# Side-chain preferences of a minibinder against a BlaI/MecI/CopY family regulator

A tryptophan on an N-terminal helix marked one end of the binding site, which continued across helices bearing phenylalanines, methionines and charged residues. The target was a BlaI/MecI/CopY family transcriptional regulator from Eubacteriales, and its partner a helical minibinder of 92 residues.

Target sequence: MGRIHLSDAEWEIMNCLWNKPNQKISEIVIALSEKKAWDKHTVITLLNRMEKKGAVAFERNGRAKEYYPLISQKETVKQETEQFFERVCQGSLRLMVNSFLSSKAVKKEDLDELYRMLDEAREGKE

Starting binder: MSKDFKEFKEFAKGLPGDSKERTAAVINAFIQITKKDGDKNAVEGGQLLLKILETGNLSVSEVKKAKDKISDKENKRLFLELLVMVMMVLSQ

Structure prediction before any mutation:
């Protein structure tokens, strides 16, 4: 199974299913109701896309579909952060850190420390 | 506006759209994983990242303390990579 790109909305559903697998659509709607005002049709649309991508599957229990994740939470988090980090850090890590001087009230010595911490993550990749 | 800030904004236009919502979801997944693993310091680190994302206030000293408290090598690296995601959101 190749890499799967998850949209913002799909990440919310994945977190829901990683927390409690084998949920009906109505249960997913309820579980997300504190953060999202999504109706059942929105959740169905997202689940269909996620199924086609290979992120989730379902089993039928009677007439109801019960959805579960097909992709590992830990691996998906690792892939998301590593892919993002690599793209941002290609020649741009120092630019990103320096932009905080322009847009935030951060001292130069704090910027240097921030850069050193982030560079540690780059070196820690082996 | 500095030269570096202008250069970074041009570079950022070419990146995939990251959002506050997606970044929070990834951090929450990190928190769930580290809770299951019993890594309390990494959980606290993830919670700090959510606070920074919500408030827009980044204290370098608080981030350094959180980083130094995470002993697990992989969780420390993930914490720092997630910090970059937060910083990207805050820079937009």
């Amino acid at each position: 199974m190749g890499r799967i790109h998850l949209s913002d909305a799909e990440w919310e559903i994945m977190n829901c299913l990683w927390n409690k697998p084998n949920q009906k659509i109505s249960e997913i709607v309820i579980a997300l109701s504190e953060k999202k005002a999504w109706d059942k049709h929105t959740v169905i649309t997202l689940l269909n896309r996620m199924e086609k991508k290979g992120a989730v599957a379902f089993e039928r229990n009677g007439r109801a579909k019960e959805y579960y994740p097909l992709i590992s939470q830990k691996e998906t988090v690792k892939q998301e952060t590593e892919q993002f980090f690599e793209r941002v850090c290609q020649g741009s890590l120092r630019l990103m850190v320096n932009s905080f001087l322009s847009s935030k009230a951060v001292k130069k010595e704090d910027l240097d420390e921030l850069y050193r911490m982030l560079d540690e993550a780059r070196e820690g990749k082996e | 506006m500095s030269k570096d800030f202008k250069e970074f904004k041009e570079f950022a236009k070419g990146l995939p759209g990251d959002s506050k919502e997606r970044t929070a979801a990834v951090i929450n997944a990190f928190i769930q994983i580290t809770k299951k693993d019993g890594d309390k310091n990494a959980v606290e680190g993830g919670q700090l990242l959510l606070k920074i994302l919500e408030t827009g206030n980044l204290s370098v000293s608080e981030v350094k303390k959180a980083k130094d408290k995470i002993s697990d090598k992989e969780n420390k690296r993930l914490f720092l990579e997630l910090l970059v995601m937060v910083m990207m959101v805050l820079s937009q």

All structures and mutational effects were computed predictions, not measurements. Each step mutated the incumbent, the best binder so far. Below, numbered three-letter names denote target residues unless assigned to the binder.

## Step 1: aspartate 18 to leucine, glutamate 21 to glutamine, leucine 90 to tyrosine

These mutations were a predicted improvement on the start, and the variant became the incumbent. Leucine in the binder's loop reached Phe84, whereas aspartate had lacked a steady partner. Glutamine lay against Asp8, probably relieving the glutamate's repulsion, and tyrosine kept leucine's contact with Phe100. Their contributions could not be separated.

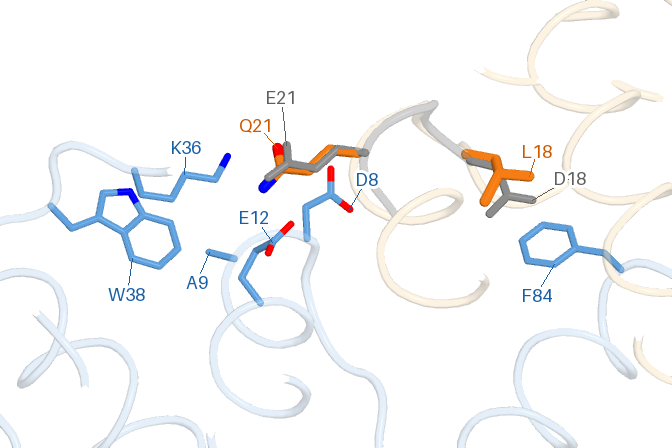
Glutamate 21 to glutamine and aspartate 18 to leucine near Asp8 and Phe84, with old side chains gray, new ones orange and target residues blue. Here and below, any dashes link polar atoms that lie close in one sampled model; the discussion ignores those that don't recur across predictions.

## Step 2: serine 19 to histidine, glutamine 32 to asparagine, arginine 77 to tyrosine

With these swapped in, the design ended up a weaker predicted binder. Histidine lost serine's hydrogen bond to Asp8, while asparagine preserved the one to Gln73. Tyrosine rested on Ala121 and Gly124 without arginine's bond to the Ala121 backbone. The missing hydrogen bonds may explain the decline.

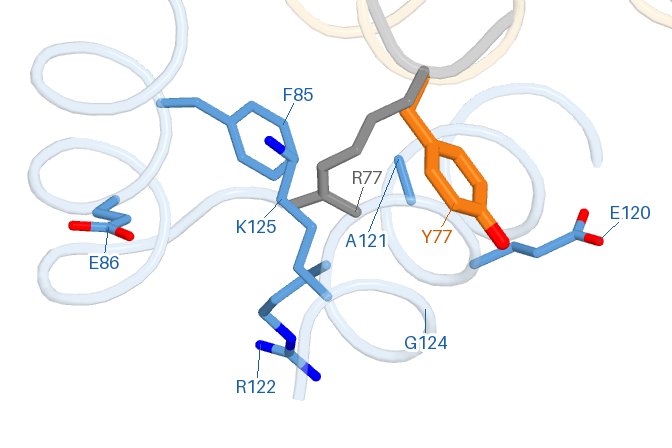
Arginine 77 to tyrosine beside Ala121, Gly124 and Lys125.

## Step 3: glutamine 21 to asparagine, lysine 64 to phenylalanine, glutamate 81 to histidine

When these were introduced, predicted binding was essentially unchanged, and the incumbent stayed. Asparagine withdrew from Asp8, and phenylalanine met Glu113 and Met117 as lysine had. Histidine remained on Phe85, trading a hydrogen bond to Thr81 for one to the Ala121 backbone.

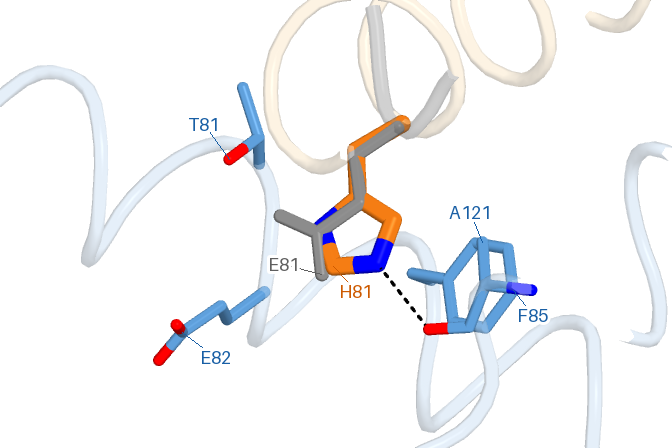
Glutamate 81 to histidine among Thr81, Glu82, Phe85 and Ala121.

## Step 4: glutamine 21 to serine, valine 26 to leucine, tyrosine 90 to isoleucine

Following these mutations, the modelled complex was about equally stable, and none was retained. Serine only grazed Asp8, leucine added Val77 to valine's contacts with Trp11 and Glu80, and isoleucine kept Phe100 while reaching Lys104. Small gains and losses may have cancelled.

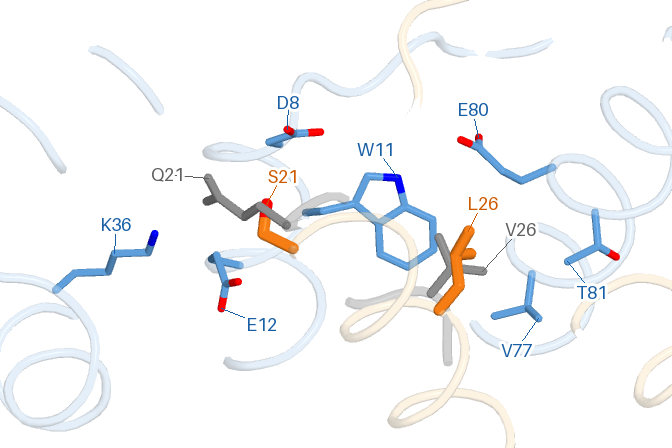
Valine 26 to leucine and glutamine 21 to serine, with Asp8, Trp11, Val77 and Glu80.

## Step 5: leucine 18 to methionine, methionine 85 to threonine, serine 91 to aspartate

This set was a large predicted regression from the incumbent. The new methionine still met Phe84, but the short threonine kept only Phe84 from a patch that had included Glu80 and Thr81. Aspartate hydrogen-bonded to Ser99, yet put a charge near the nonpolar Met96 and Phe100. Lost packing and the cost of desolvating that charge were both plausible causes.

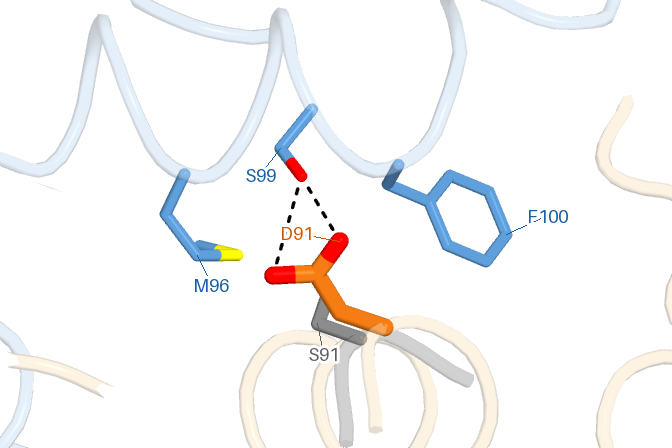
Serine 91 to aspartate beside Met96, Ser99 and Phe100.

## Step 6: glutamate 7 to valine, alanine 29 to threonine, valine 60 to tyrosine

Swapping these in gave a far weaker predicted binder. The new valine largely lost glutamate's contact with Leu95, and tyrosine added Met117 to the partners of position 60. Where alanine had touched only Gln73, threonine also met Trp18 and Val77 and hydrogen-bonded to Trp11 and Asn15. These extra contacts may have reflected crowding rather than a better fit.

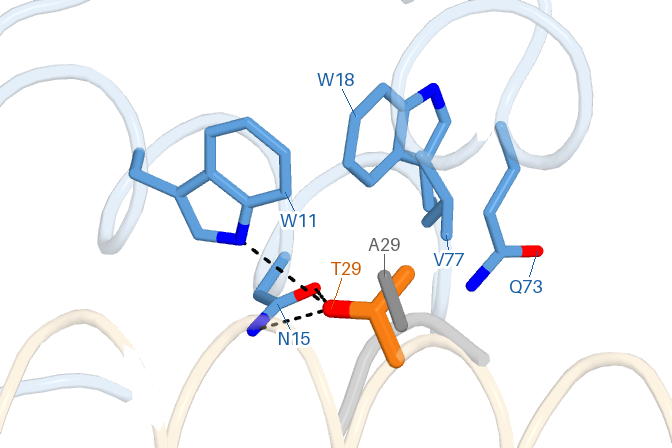
Alanine 29 to threonine among Trp11, Asn15, Trp18, Gln73 and Val77.

## Step 7: alanine 29 to isoleucine, tyrosine 90 to aspartate

When this pair entered the incumbent, computed binding was greatly weakened. Isoleucine pressed against Trp11, Trp18, Gln73 and Val77, and the binder's Ala25 lost Trp11 and Asn15, as though added bulk had wedged the helices apart. Aspartate exchanged packing against Phe100 for a salt bridge with Lys104. Either mutation could have been responsible.

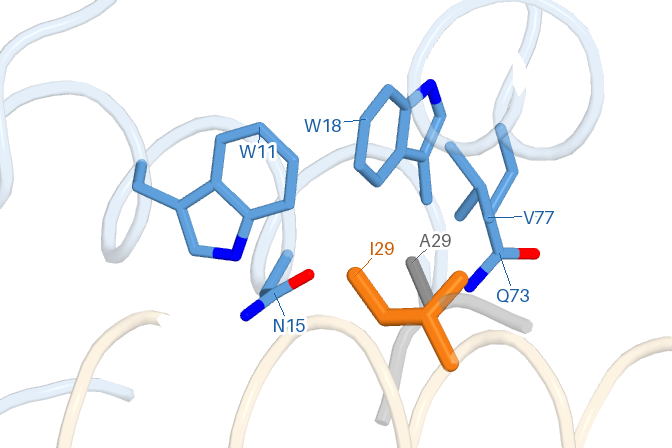
Alanine 29 to isoleucine among Trp11, Trp18, Gln73 and Val77.

## Step 8: phenylalanine 30 to tyrosine, methionine 85 to arginine, tyrosine 90 to leucine

After these mutations, the complex was predicted to be more stable, and all were carried forward. Arginine preserved methionine's packing against Glu80 and Phe84 and added a salt bridge to Glu80. Its aliphatic stem and charged tip seemed suited to a ring lying beside an acid. Position 30 only brushed Val77 before and after, and the restored leucine still covered Phe100.

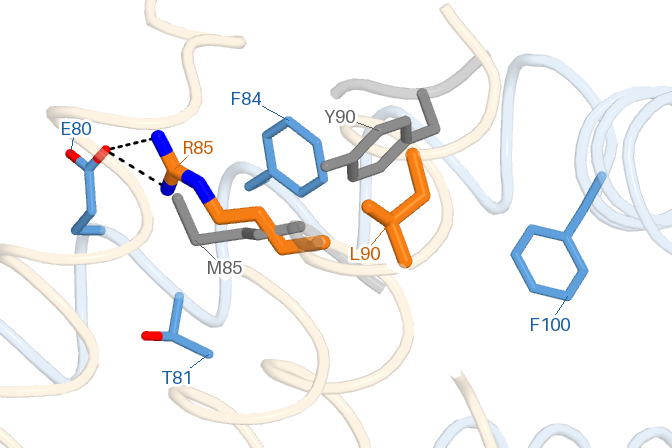
Methionine 85 to arginine and tyrosine 90 to leucine, with Glu80, Phe84 and Phe100.

## Step 9: phenylalanine 11 to asparagine, arginine 85 to leucine

The pair was a predicted regression from the new incumbent. Asparagine gave up the ring's contacts with Val88 and Gly91. Leucine lay against Thr81 and Phe84 but could not form the salt bridge with Glu80. This was consistent with a useful charge pair, although the lost aromatic packing could equally have accounted for it.

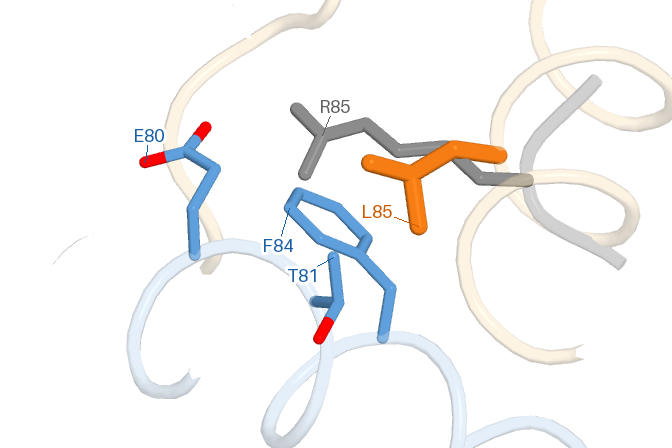
Arginine 85 to leucine beside Glu80, Thr81 and Phe84.

## Step 10: glycine 14 to lysine, lysine 36 to leucine

With these swapped in, the variant was expected to bind much like the incumbent, which stayed. The original glycine had only skimmed Arg87, and the original lysine Trp18 and Gln73. Neither replacement found a lasting partner, suggesting that both positions were peripheral.

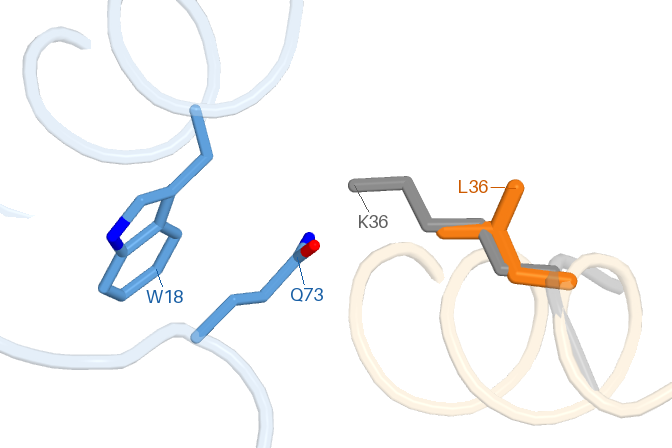
Lysine 36 to leucine, shown with Trp18 and Gln73.

## Step 11: leucine 82 to tyrosine, methionine 87 to valine, leucine 90 to glutamine

Introducing these mutations sharply weakened predicted binding. Methionine had reached Met96, Phe100 and Leu114, and leucine at 90 had covered Phe100, but neither the shorter valine nor the polar glutamine held any steady contact. Tyrosine stayed on Thr81 and added a hydrogen bond, apparently too little to repay uncovering the hydrophobic patch.

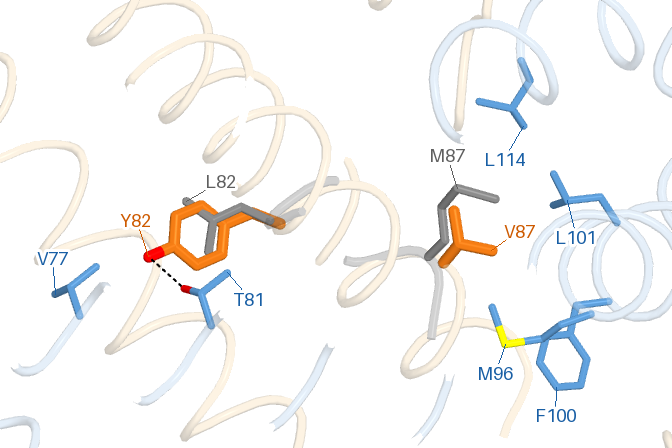
Methionine 87 to valine and leucine 82 to tyrosine, with Thr81, Met96, Phe100 and Leu114.

## Step 12: proline 16 to histidine, arginine 77 to lysine, leucine 80 to tyrosine

Following these changes, the modelled complex was less stable. Histidine lost proline's contact with Arg87, while lysine preserved arginine's salt bridge to Glu82. Tyrosine kept Met117 and Ala121 but not Glu120, which also lost its salt bridge to the binder's Lys67. The larger ring may have disturbed that corner.

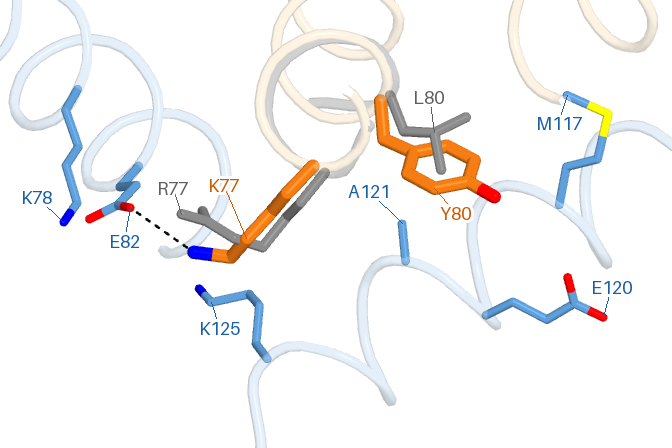
Leucine 80 to tyrosine and arginine 77 to lysine, with Glu82, Met117, Glu120 and Ala121.

## Step 13: serine 19 to asparagine, valine 60 to asparagine, leucine 78 to serine

This combination fell below the incumbent in predicted binding. The asparagines preserved the hydrogen bond to Asp8 and the contacts with Asp110 and Glu113, respectively, but the new serine scarcely reached Thr81, where leucine had rested. The binder's Leu58 and Val63 also left Phe100 and Met117, suggesting looser nonpolar packing.

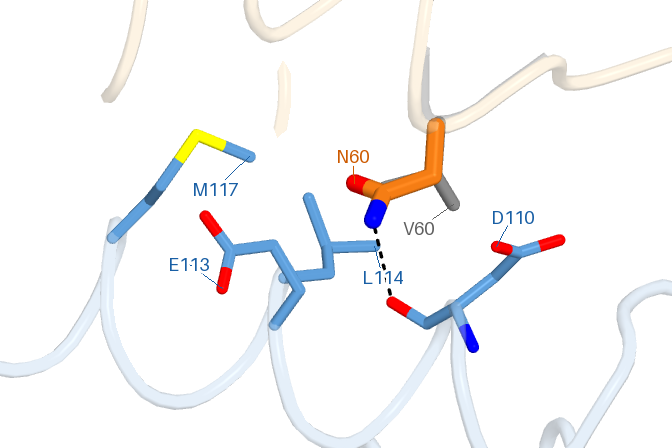
Valine 60 to asparagine near Asp110, Glu113, Leu114 and Met117.

## Step 14: leucine 80 to glutamate, glutamate 81 to tyrosine, leucine 90 to tryptophan

Swapping these in left predicted affinity about level, and they were not kept. The new glutamate retained Ala121 but lost Met117 and Glu120. Tyrosine, perhaps in compensation, spread beyond Phe85 onto Thr81, Glu82 and Ala121. Tryptophan took leucine's place against Phe100.

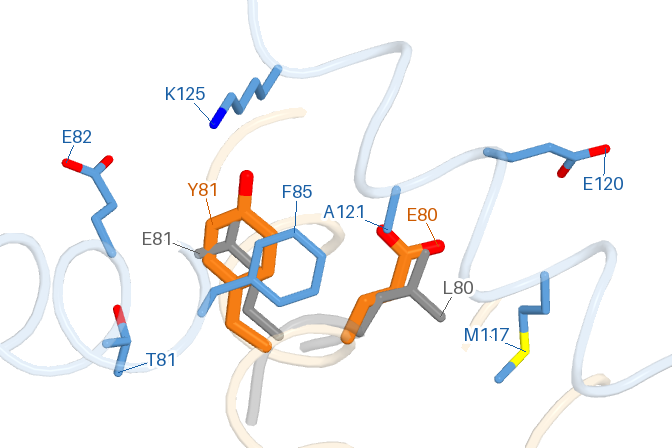
Glutamate 81 to tyrosine and leucine 80 to glutamate, with Phe85, Met117 and Ala121.

## Step 15: alanine 25 to threonine, leucine 58 to tyrosine, leucine 82 to isoleucine

When these were introduced, computed binding was much weaker. Threonine kept alanine's contacts with Trp11 and Asn15 and added a hydrogen bond to Glu12, while isoleucine stayed on Thr81. Tyrosine met Val106 instead of Phe100, which also lost the binder's Leu90. Uncovering Phe100 was a plausible cause, though strain from the β-branched residues could not be excluded.

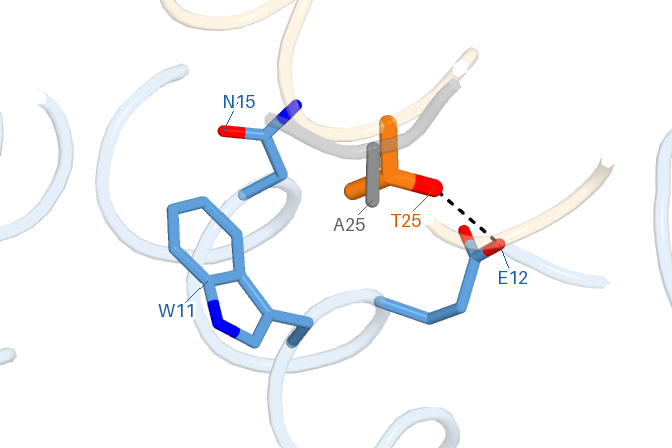
Alanine 25 to threonine beside Trp11, Glu12 and Asn15.

## Step 16: isoleucine 33 to valine, serine 91 to leucine

Following this pair, the predicted complex was more stable, and both mutations were kept. Valine retained Gln73 and Lys74 while releasing Val77. Leucine lay across Ser99 and Phe100, where serine had met only Phe100. Fuller burial of that ring may have helped, although neither mutation was tested alone.

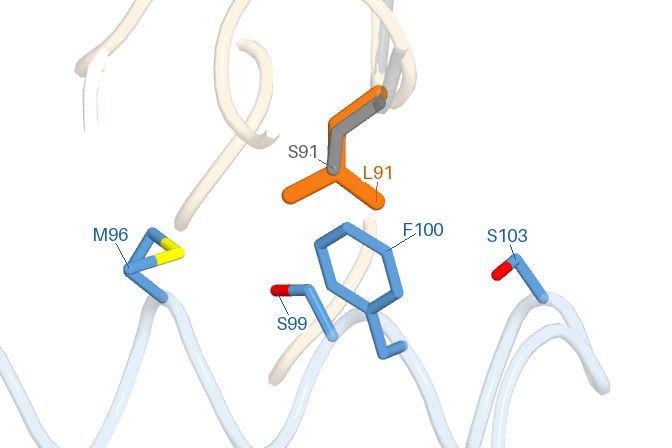
Serine 91 to leucine near Met96, Ser99, Phe100 and Ser103.

## The final design and what the target favored

The last incumbent was the best overall, with far better predicted binding than the start. This binder carried Leu18 and Gln21 from step 1, Tyr30 and Arg85 from step 8, and Val33 and Leu91 from step 16.

Final binder: MSKDFKEFKEFAKGLPGLSKQRTAAVINAYIQVTKKDGDKNAVEGGQLLLKILETGNLSVSEVKKAKDKISDKENKRLFLELLVRVMMVLLQ

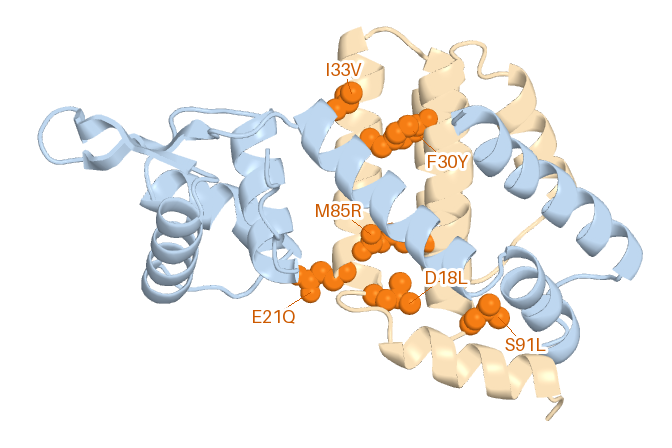
The final complex, with the target pale blue, the binder pale orange and side chains that differ from the start as orange spheres.

Because mutations always came in groups, preferences at single positions remained inferences. The predictions most consistently favored nonpolar cover for Phe100 and its neighbors, supplied by the binder's Leu58, Met87, Leu90 and Leu91. Position 90 accepted leucine, isoleucine, tyrosine or tryptophan, whereas aspartate and glutamine accompanied large losses. The binder's Phe8, Phe11, Leu18, Val84 and Met88 extended this hydrophobic surface over Phe84, Val88 and Met96.

Near the target's acids, the predictions favored arginine at binder position 85 facing Glu80, a neutral residue at 21 beside Asp8, and serine at 19 to hydrogen-bond with that aspartate. Around Trp11 they favored alanine at 29 and, less certainly, at 25. They disfavored adding bulk there, and shortening or polarizing the side chains that covered Phe100, even when the variant gained a hydrogen bond or salt bridge in return.